# A minibinder against a DUF2529 domain-containing protein

The target, a DUF2529 domain-containing protein from Shouchella: MLKIFSTQLFGLIKSINETQEEHLEDAGRLLAQAIIAQGNVYIKGFAEMEAIELAAFTGYESMPGAAPFPKEGTLSGQDRCLLFAPSLNHKGVQAALKACEQAGIAAVVVSSRHASSTASLAPPHLFLDTGVKGGLVPDETGKRIGHPGVIAGLYVYHGLKFVIHDILEEYC

The starting binder, 84 residues long: SEELKREAKEVMRELVREARAGKATKVSAFALAELKVMRLGSSEHRRATPDEAEAAVDDIDAILDDPRFQRRMAWLLNLVRASR

This is the structural model for those sequences.
């Protein structure tokens, strides 16, 4: 099973790299705005994507300007938001996008699309598609296991960090 | 949209005037550099000279025909307004 999982996972990572390069560039530029303006990059992971918050706040390499998405209080016009979810239609994502819109700021959403949807985000928000559709490995019953959602999310997270890093080296 | 193009030209021309007067801020310099990047179609991050920035302002209508750059411009204008 692990060999099949590894092969499928490399294919998923390659697909993200090939299809999301421009979106990663744009998202990193948006998030860097917060750091340039001395605002916050608010990060929230929903469901399994809560694991990404540990990498952002307490991991080996924290993200510059990262702060927990506020439960209460206000977002400012110098803040930007980074949201991770299992799918684009997650209720928590929709609520957080509303809060961003009320503050007049843009968010980056990292998730899969719903299987029957070609949905994107309305301006000013930006979507990064992980391309995750389910487990990568069939078991003996044909059920798919080895869901790659968190791994794909972390791959995108690091891609964003690299774009932000390059921008900050030149402007800061 | 036409309103975005009009606002972008107004705001960015003011930032060029501020830069020529030696009054550029970190945010205003960043916004002008980002406009230069949109014009050149590259990922170069270096700060724009006032002449480079002015040339990019003159091209805003053509730049903002691309929806990707309309979104980037909206983000920049939002940032500039929030920082004043």
């Amino acid at each position: 099973m692990l060999k099949i999982f590894s092969t499928q996972l490399f294919g998923l990572i390659k697909s993200i790299n090939e299809t999301q390069e421009e979106h990663l560039e744009d998202a990193g530029r948006l998030l860097a705005q917060a750091i340039i303006a001395q605002g916050n990059v608010y990060i929230k992971g929903f469901a399994e994507m809560e694991a990404i918050e540990l990498a952002a706040f307490t991991g080996y390499e924290s993200m510059p300007g990262a702060a927990p998405f506020p439960k209460e209080g206000t977002l400012s016009g110098q803040d930007r938001c980074l949201l991770f979810a299992p799918s684009l239609n997650h209720k928590g994502v929709q609520a957080a996008l509303k809060a961003c819109e009320q503050a007049g700021i843009a968010a980056v959403v990292v998730s899969s699309r719903h299987a029957s949807s070609t949905a994107s985000l309305a301006p000013p928000h930006l979507f990064l598609d992980t391309g995750v559709k389910g487990g990568l490995v069939p078991d003996e019953t044909g059920k798919r296991i080895g869901h790659p959602g968190v791994i794909a999310g972390l791959y995108v997270y690091h891609g964003l960090k690299f774009v932000i890093h390059d921008i900050l080296e030149e402007y800061c | 949209s036409e309103e975005l193009k009009r606002e972008a030209k107004e705001v960015m021309r003011e930032l060029v005037r501020e830069a020529r007067a030696g009054k550029a801020t970190k945010v205003s310099a960043f916004a002008l550099a980002e406009l230069k990047v949109m014009r050149l179609g590259s990922s170069e991050h270096r700060r724009a000279t006032p002449d480079e920035a002015e040339a990019a302002v003159d091209d805003i209508d053509a730049i903002l025909d691309d929806p990707r750059f309309q979104r980037r411009m909206a983000w920049l204008l939002n940032l500039v307004r929030a920082s004043r």

The site is mostly helical. It mixes charged residues (E22, E25, D26, R29, E170) with nonpolar surface (L30, I36, A37, I167, Y171) and includes loops at G77–Q78 and P123–P124. The binder meets it with helix 2, helix 4 and the loop carrying H45.

All structures and changes in binding described here are predictions, not measurements. Each trial mutates the parent, the best binder so far.

## Helices 2 and 4 against the target's helical face

Trial 1 is E34D+R68V+A82L. In the parent, E34 forms a salt bridge with target R29, R68 pairs with target E22 and D26, and A82 rests on target G77. The call for this variant is that predicted binding is down.

D34 keeps the bridge and L82 reaches target Q78, but V68 has no lasting contact. Removing a positive charge beside acidic residues is a plausible cost, though the mutations are not tested separately.

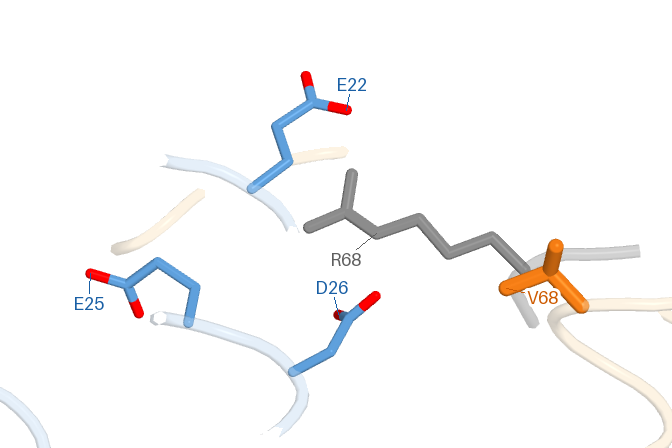
R68V near target E22, E25 and D26, with the old side chain gray, the new one orange and target residues blue. Dashes in these pictures mark polar contacts in a single prediction; a bond that most other predictions lack is treated as absent in the text.

Trial 2 is F30Y+E34A+R71E. Binder F30 lies against target Q33, I36 and Y171, E34 pairs with target R29, and R71 grazes target P124, H125 and L126. The variant is predicted to bind far less readily.

No reliable arrangement of the complex emerges, so there are no new contacts to read. The added hydroxyl may fit poorly at position 30, or alanine may leave target R29 uncovered.

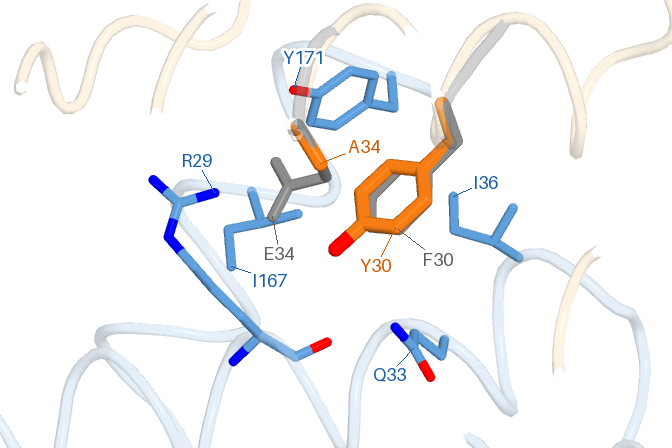
F30Y+E34A overlaid on the parent's pose, with target R29, Q33, I36, I167 and Y171.

Trial 3, F30L+E34L+R47E, changes the same helix 2 residues along with R47, which only brushes target Y171. Here the mutations lower predicted binding sharply.

Again the binder cannot be placed with confidence. Leucine may be a poor substitute for a broad ring at 30 or a polar group at 34, and E47 may be repelled by target E170.

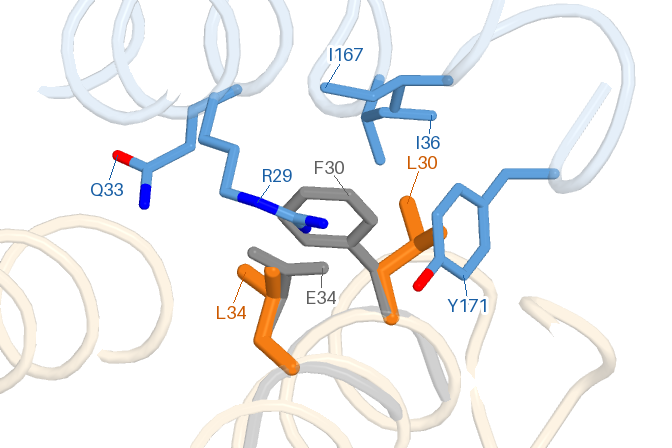
F30L+E34L overlaid on the parent's pose, with target R29, Q33, I36, I167 and Y171.

Trial 4 makes the change A33G+R39A+S43T. Binder A33 sits against target Y171, R39 has no stable partner, and S43 skims target E25 and R29. The outcome for predicted binding is an improvement, and this variant becomes the parent.

G33 hardly meets target Y171, and neither A39 nor T43 holds a contact. Elsewhere, binder V27, F30 and H45 gain packing on target I36, I167 and D166, respectively, while some contacts lapse, including binder R72's salt bridge to target D26. The binder may settle differently, but no single mutation can be credited.

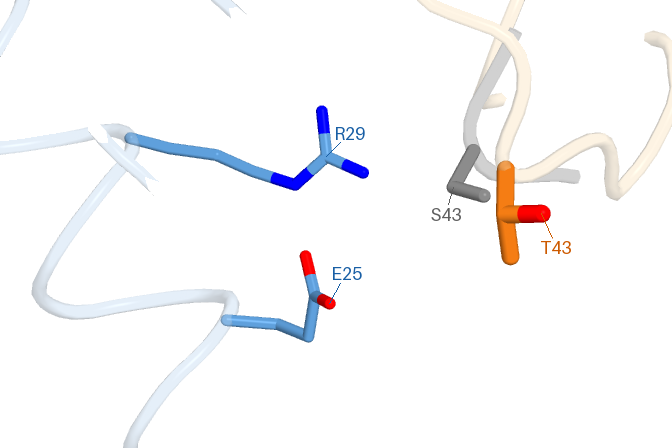
S43T beside target E25 and R29.

## The binder's loop and the rim of the site

Trial 5 is K26I+R47H+L79N. Binder K26 lightly touches target I36, Y171 and C172, and L79 leans on target Q33. R47 now lies along target E170 and Y171, its backbone hydrogen-bonded to E170. With these mutations in place, the binder is expected to bind far more loosely.

The model gives no dependable placement. One possible cause is asparagine at 79, which offers less nonpolar surface than leucine and suits a helix less well.

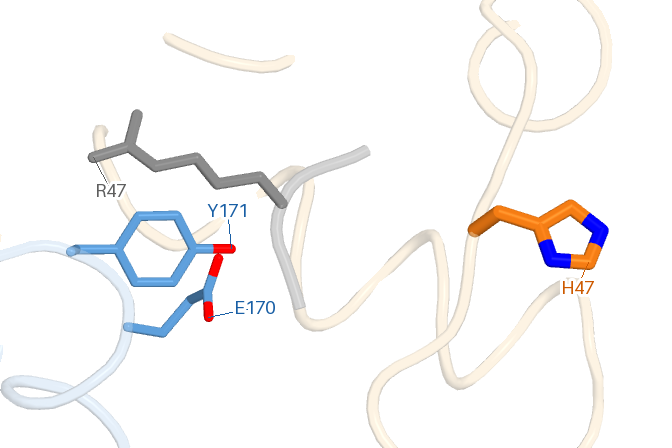
R47H overlaid on the parent's pose, with target E170 and Y171.

Trial 6 is R47Q alone, replacing the arginine that lies along target E170 and Y171. The prediction is that binding is about flat, and the parent stays.

Q47 preserves the packing and the backbone hydrogen bond, and also bonds to the backbone of target E170. A positive charge therefore seems unnecessary here.

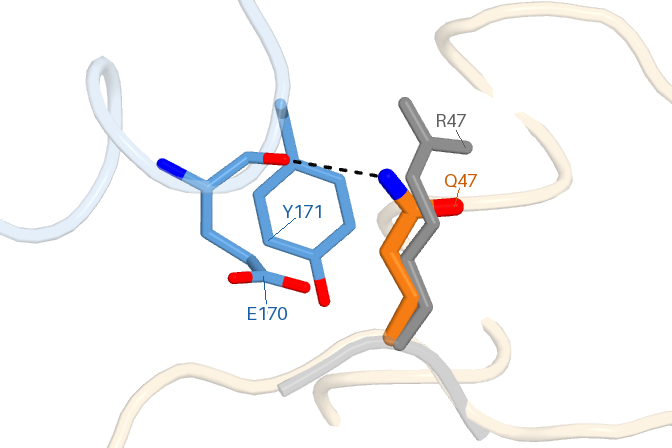
R47Q beside target E170 and Y171.

Trial 7, R71H, replaces an arginine in only glancing contact with target P124, H125 and L126. As modelled, the binder now binds less readily.

H71 settles against target P123 and P124, and helix 2 picks up contacts, including with target Y171 and C172. However, binder V27 leaves target I36 and A37, and binder R72 no longer packs against target R29. The local gain may come at the expense of fit elsewhere.

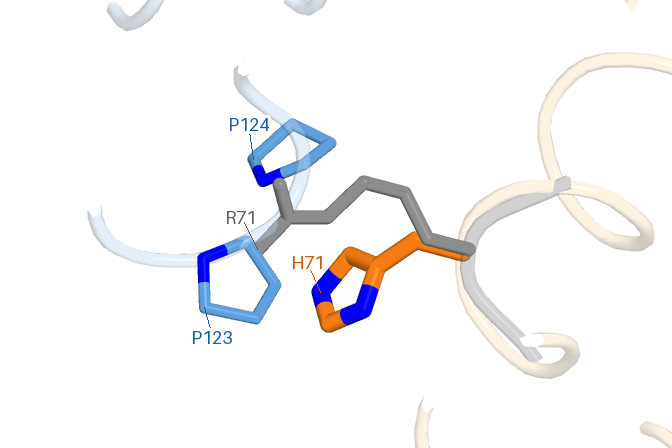
R71H near target P123 and P124, with the parent overlaid on the new pose.

Trial 8, R47Y, returns to the loop residue beside target E170 and Y171. Here the mutation lowers predicted binding.

Y47 lies against target Y171 and bonds to its backbone, but gives up E170. The packing that binder V27, F30 and H45 gained in trial 4 also disappears. Since glutamine is tolerated, the likely problem is the rigid, bulky ring rather than the missing charge.

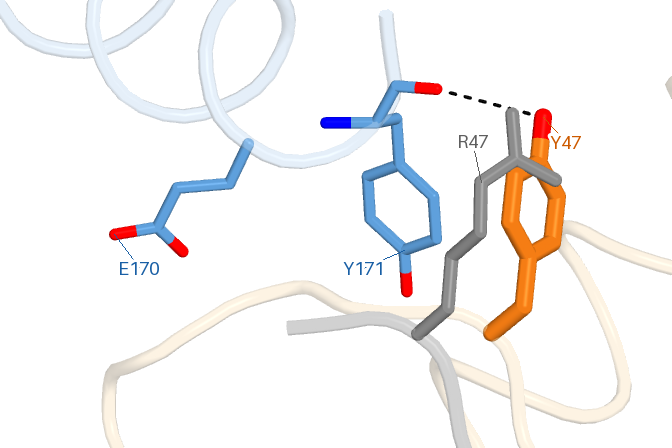
R47Y beside target E170 and Y171.

## Along helix 4 and across to the loop

Trial 9 brings R71K+L79P+A82K. Binder R71 skims the target around P124, L79 meets target Q33, and A82 rests on target G77 with its backbone bonded to target Q78. The computed outcome for binding is a steep decline.

K71, P79 and K82 contact target P124, A37 and Q78, respectively, but binder V27 loses its packing and binder R68 its bridge to target E22. Proline lacks the backbone NH that a helix uses for hydrogen bonding, so distortion of helix 4 is a reasonable suspicion.

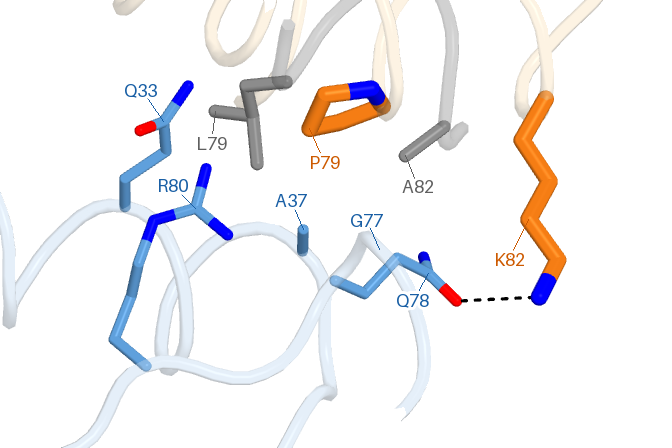
L79P+A82K among target Q33, A37, G77, Q78 and R80.

Trial 10 is E34K+R68L+A82G. Binder E34 and R68 form salt bridges with target R29 and E22, respectively, while A82 meets target G77 and Q78. Once these are replaced, the binder is predicted to hold the target much more loosely.

The complex is too uncertain to inspect. K34 would face the like-charged target R29, L68 cannot form a salt bridge, and glycine may loosen the helix end. Any of these could contribute.

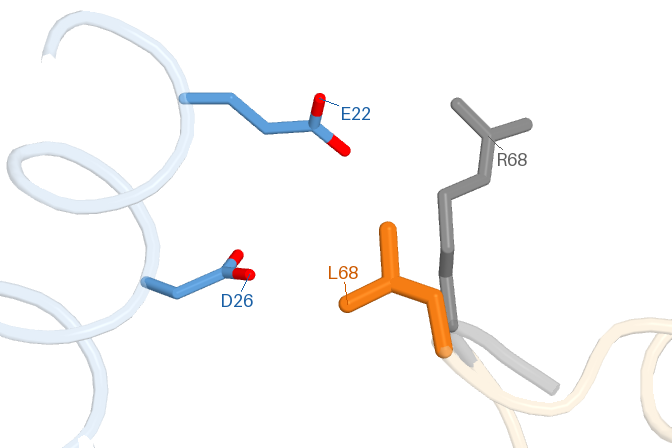
R68L overlaid on the parent's pose, with target E22 and D26.

Trial 11 is G33V+R68P+L79M. Binder G33 scarcely reaches target Y171, R68 pairs with target E22, and L79 touches target Q33. The call is that predicted binding is far down.

V33 presses on target Y171 and M79 retains target Q33, but P68 has no steady partner, and the binder's loop loses packing on target D166 and E170. A proline in helix 4 is again suspect, although valine's bulk could also matter.

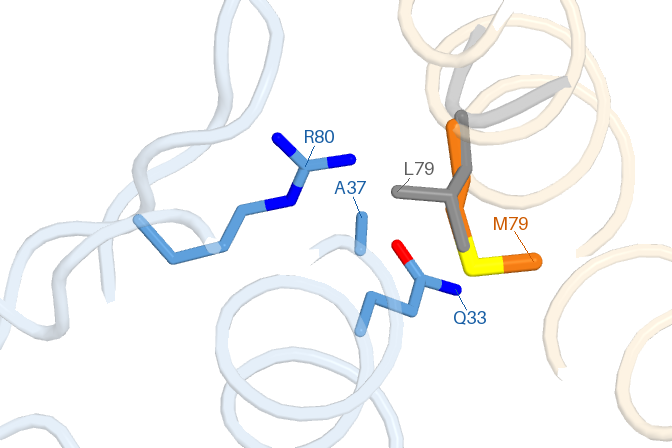
L79M near target Q33, A37 and R80.

Trial 12 is K26M+H45M+R71H. Binder H45 nestles against target D166 and I167, whereas K26 and R71 make only marginal contact. The variant is expected to bind much less readily.

No trustworthy complex results. R71H alone carries a smaller penalty, which suggests the other mutations add to it, perhaps because methionine cannot replace histidine's compact polar ring among acidic target residues.

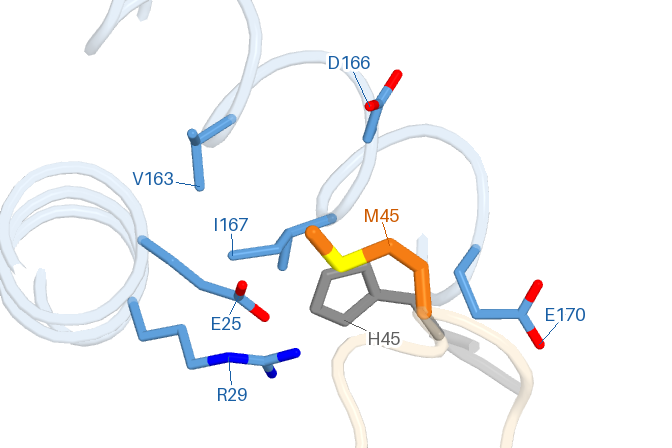
H45M among target E25, R29, V163, D166, I167 and E170.

## The target's proline loop and the surface around Q33

Trial 13, R71L, replaces the arginine that grazes target P124, H125 and L126. Here the mutation raises predicted binding and is carried forward.

L71 lies against target P123 and P124. Binder R68 gains a salt bridge with target E25, and binder R72 recovers its bridge with target D26. Histidine reaches the same prolines yet fares worse, so contact alone is not enough. Nonpolar leucine probably suits their rings while letting helix 4 sit favorably.

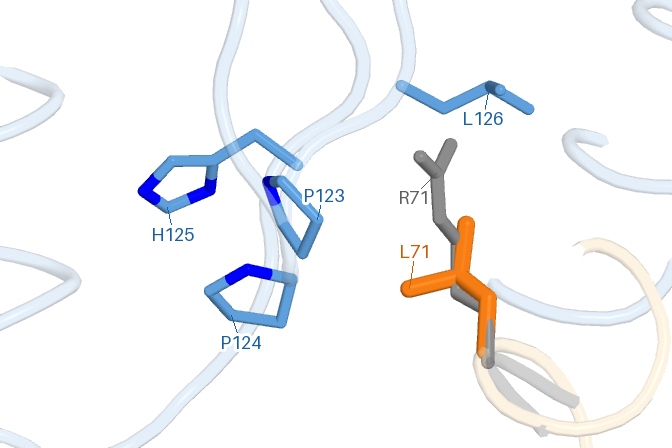
R71L beside target P123, P124, H125 and L126.

Trial 14 makes the change E34Q+V37D+L79F. Binder E34 pairs with target R29, V37 just brushes that arginine, and L79 covers target Q33 and A37. The predicted outcome is an improvement in binding, and the variant becomes the parent.

F79 extends the packing to target I36, while binder K26 and V27 withdraw from it. Q34 stays against target R29 without a salt bridge, D37 makes no lasting contact, and binder H45 gains a hydrogen bond to target E25. The larger ring may cover the nonpolar patch better, but its contribution is not isolated.

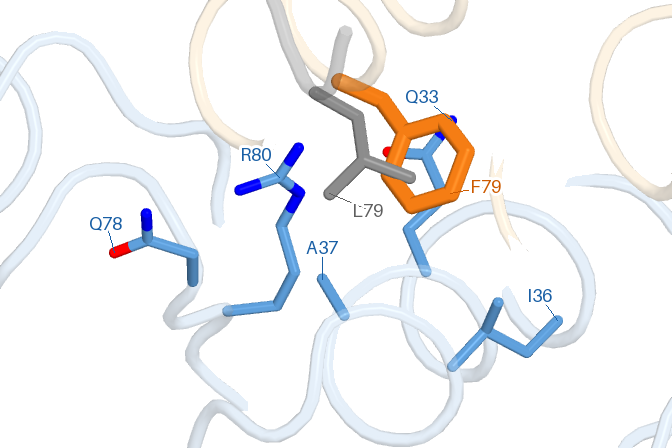
L79F among target Q33, I36, A37, Q78 and R80.

Trial 15, L76Y, replaces a leucine that hardly touches target Q33. With tyrosine in place, the binder is predicted to bind far more loosely, so the parent stays.

Y76 only skims target R29 and Q33, and contacts are even gained elsewhere, so the contacts do not explain the drop. Tyrosine might disturb the binder's own packing.

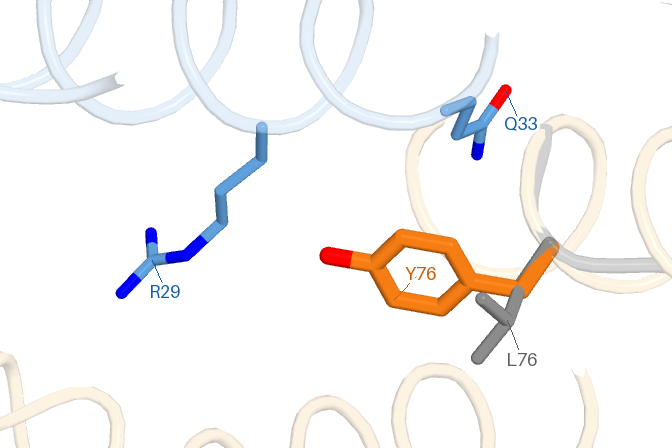
L76Y near target R29 and Q33.

## The whole interface

The best design comes from trial 14. It carries A33G+E34Q+V37D+R39A+S43T+R71L+L79F, has a confidently modelled interface, and is predicted to bind far better than the start.

Its sequence: SEELKREAKEVMRELVREARAGKATKVSAFALGQLKDMALGSTEHRRATPDEAEAAVDDIDAILDDPRFQLRMAWLLNFVRASR

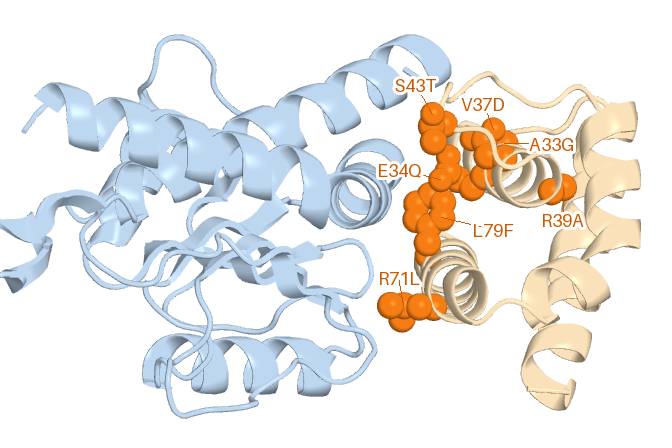
The final complex, with the target pale blue, the binder pale orange and side chains that differ from the start as orange spheres.

The predictions favor a nonpolar, largely aromatic center. Binder F30 and F79 share target Q33 and I36, binder W75 covers target L30 and L126, and leucine at 71 meets target P124. R71L is the only gain traced to a single mutation, and W75 is never varied.

Around this center, they favor polar binder residues: H45 by target E25 and I167, and flexible arginine or glutamine at 47 along target E170 and Y171. Glutamine at 34 can face target R29, so that salt bridge appears dispensable. Binder R72 and N78, both untested, bond to target D26 and R80, respectively. The best design keeps binder positions 33 and 82 small.

They disfavor tyrosine at binder positions 47 and 76, and histidine at 71. With less certainty, because the evidence comes from combined mutations, they also argue against proline in helix 4, lysine at 34, and replacing F30, H45 or R68, although R68 holds no steady contact in the final complex.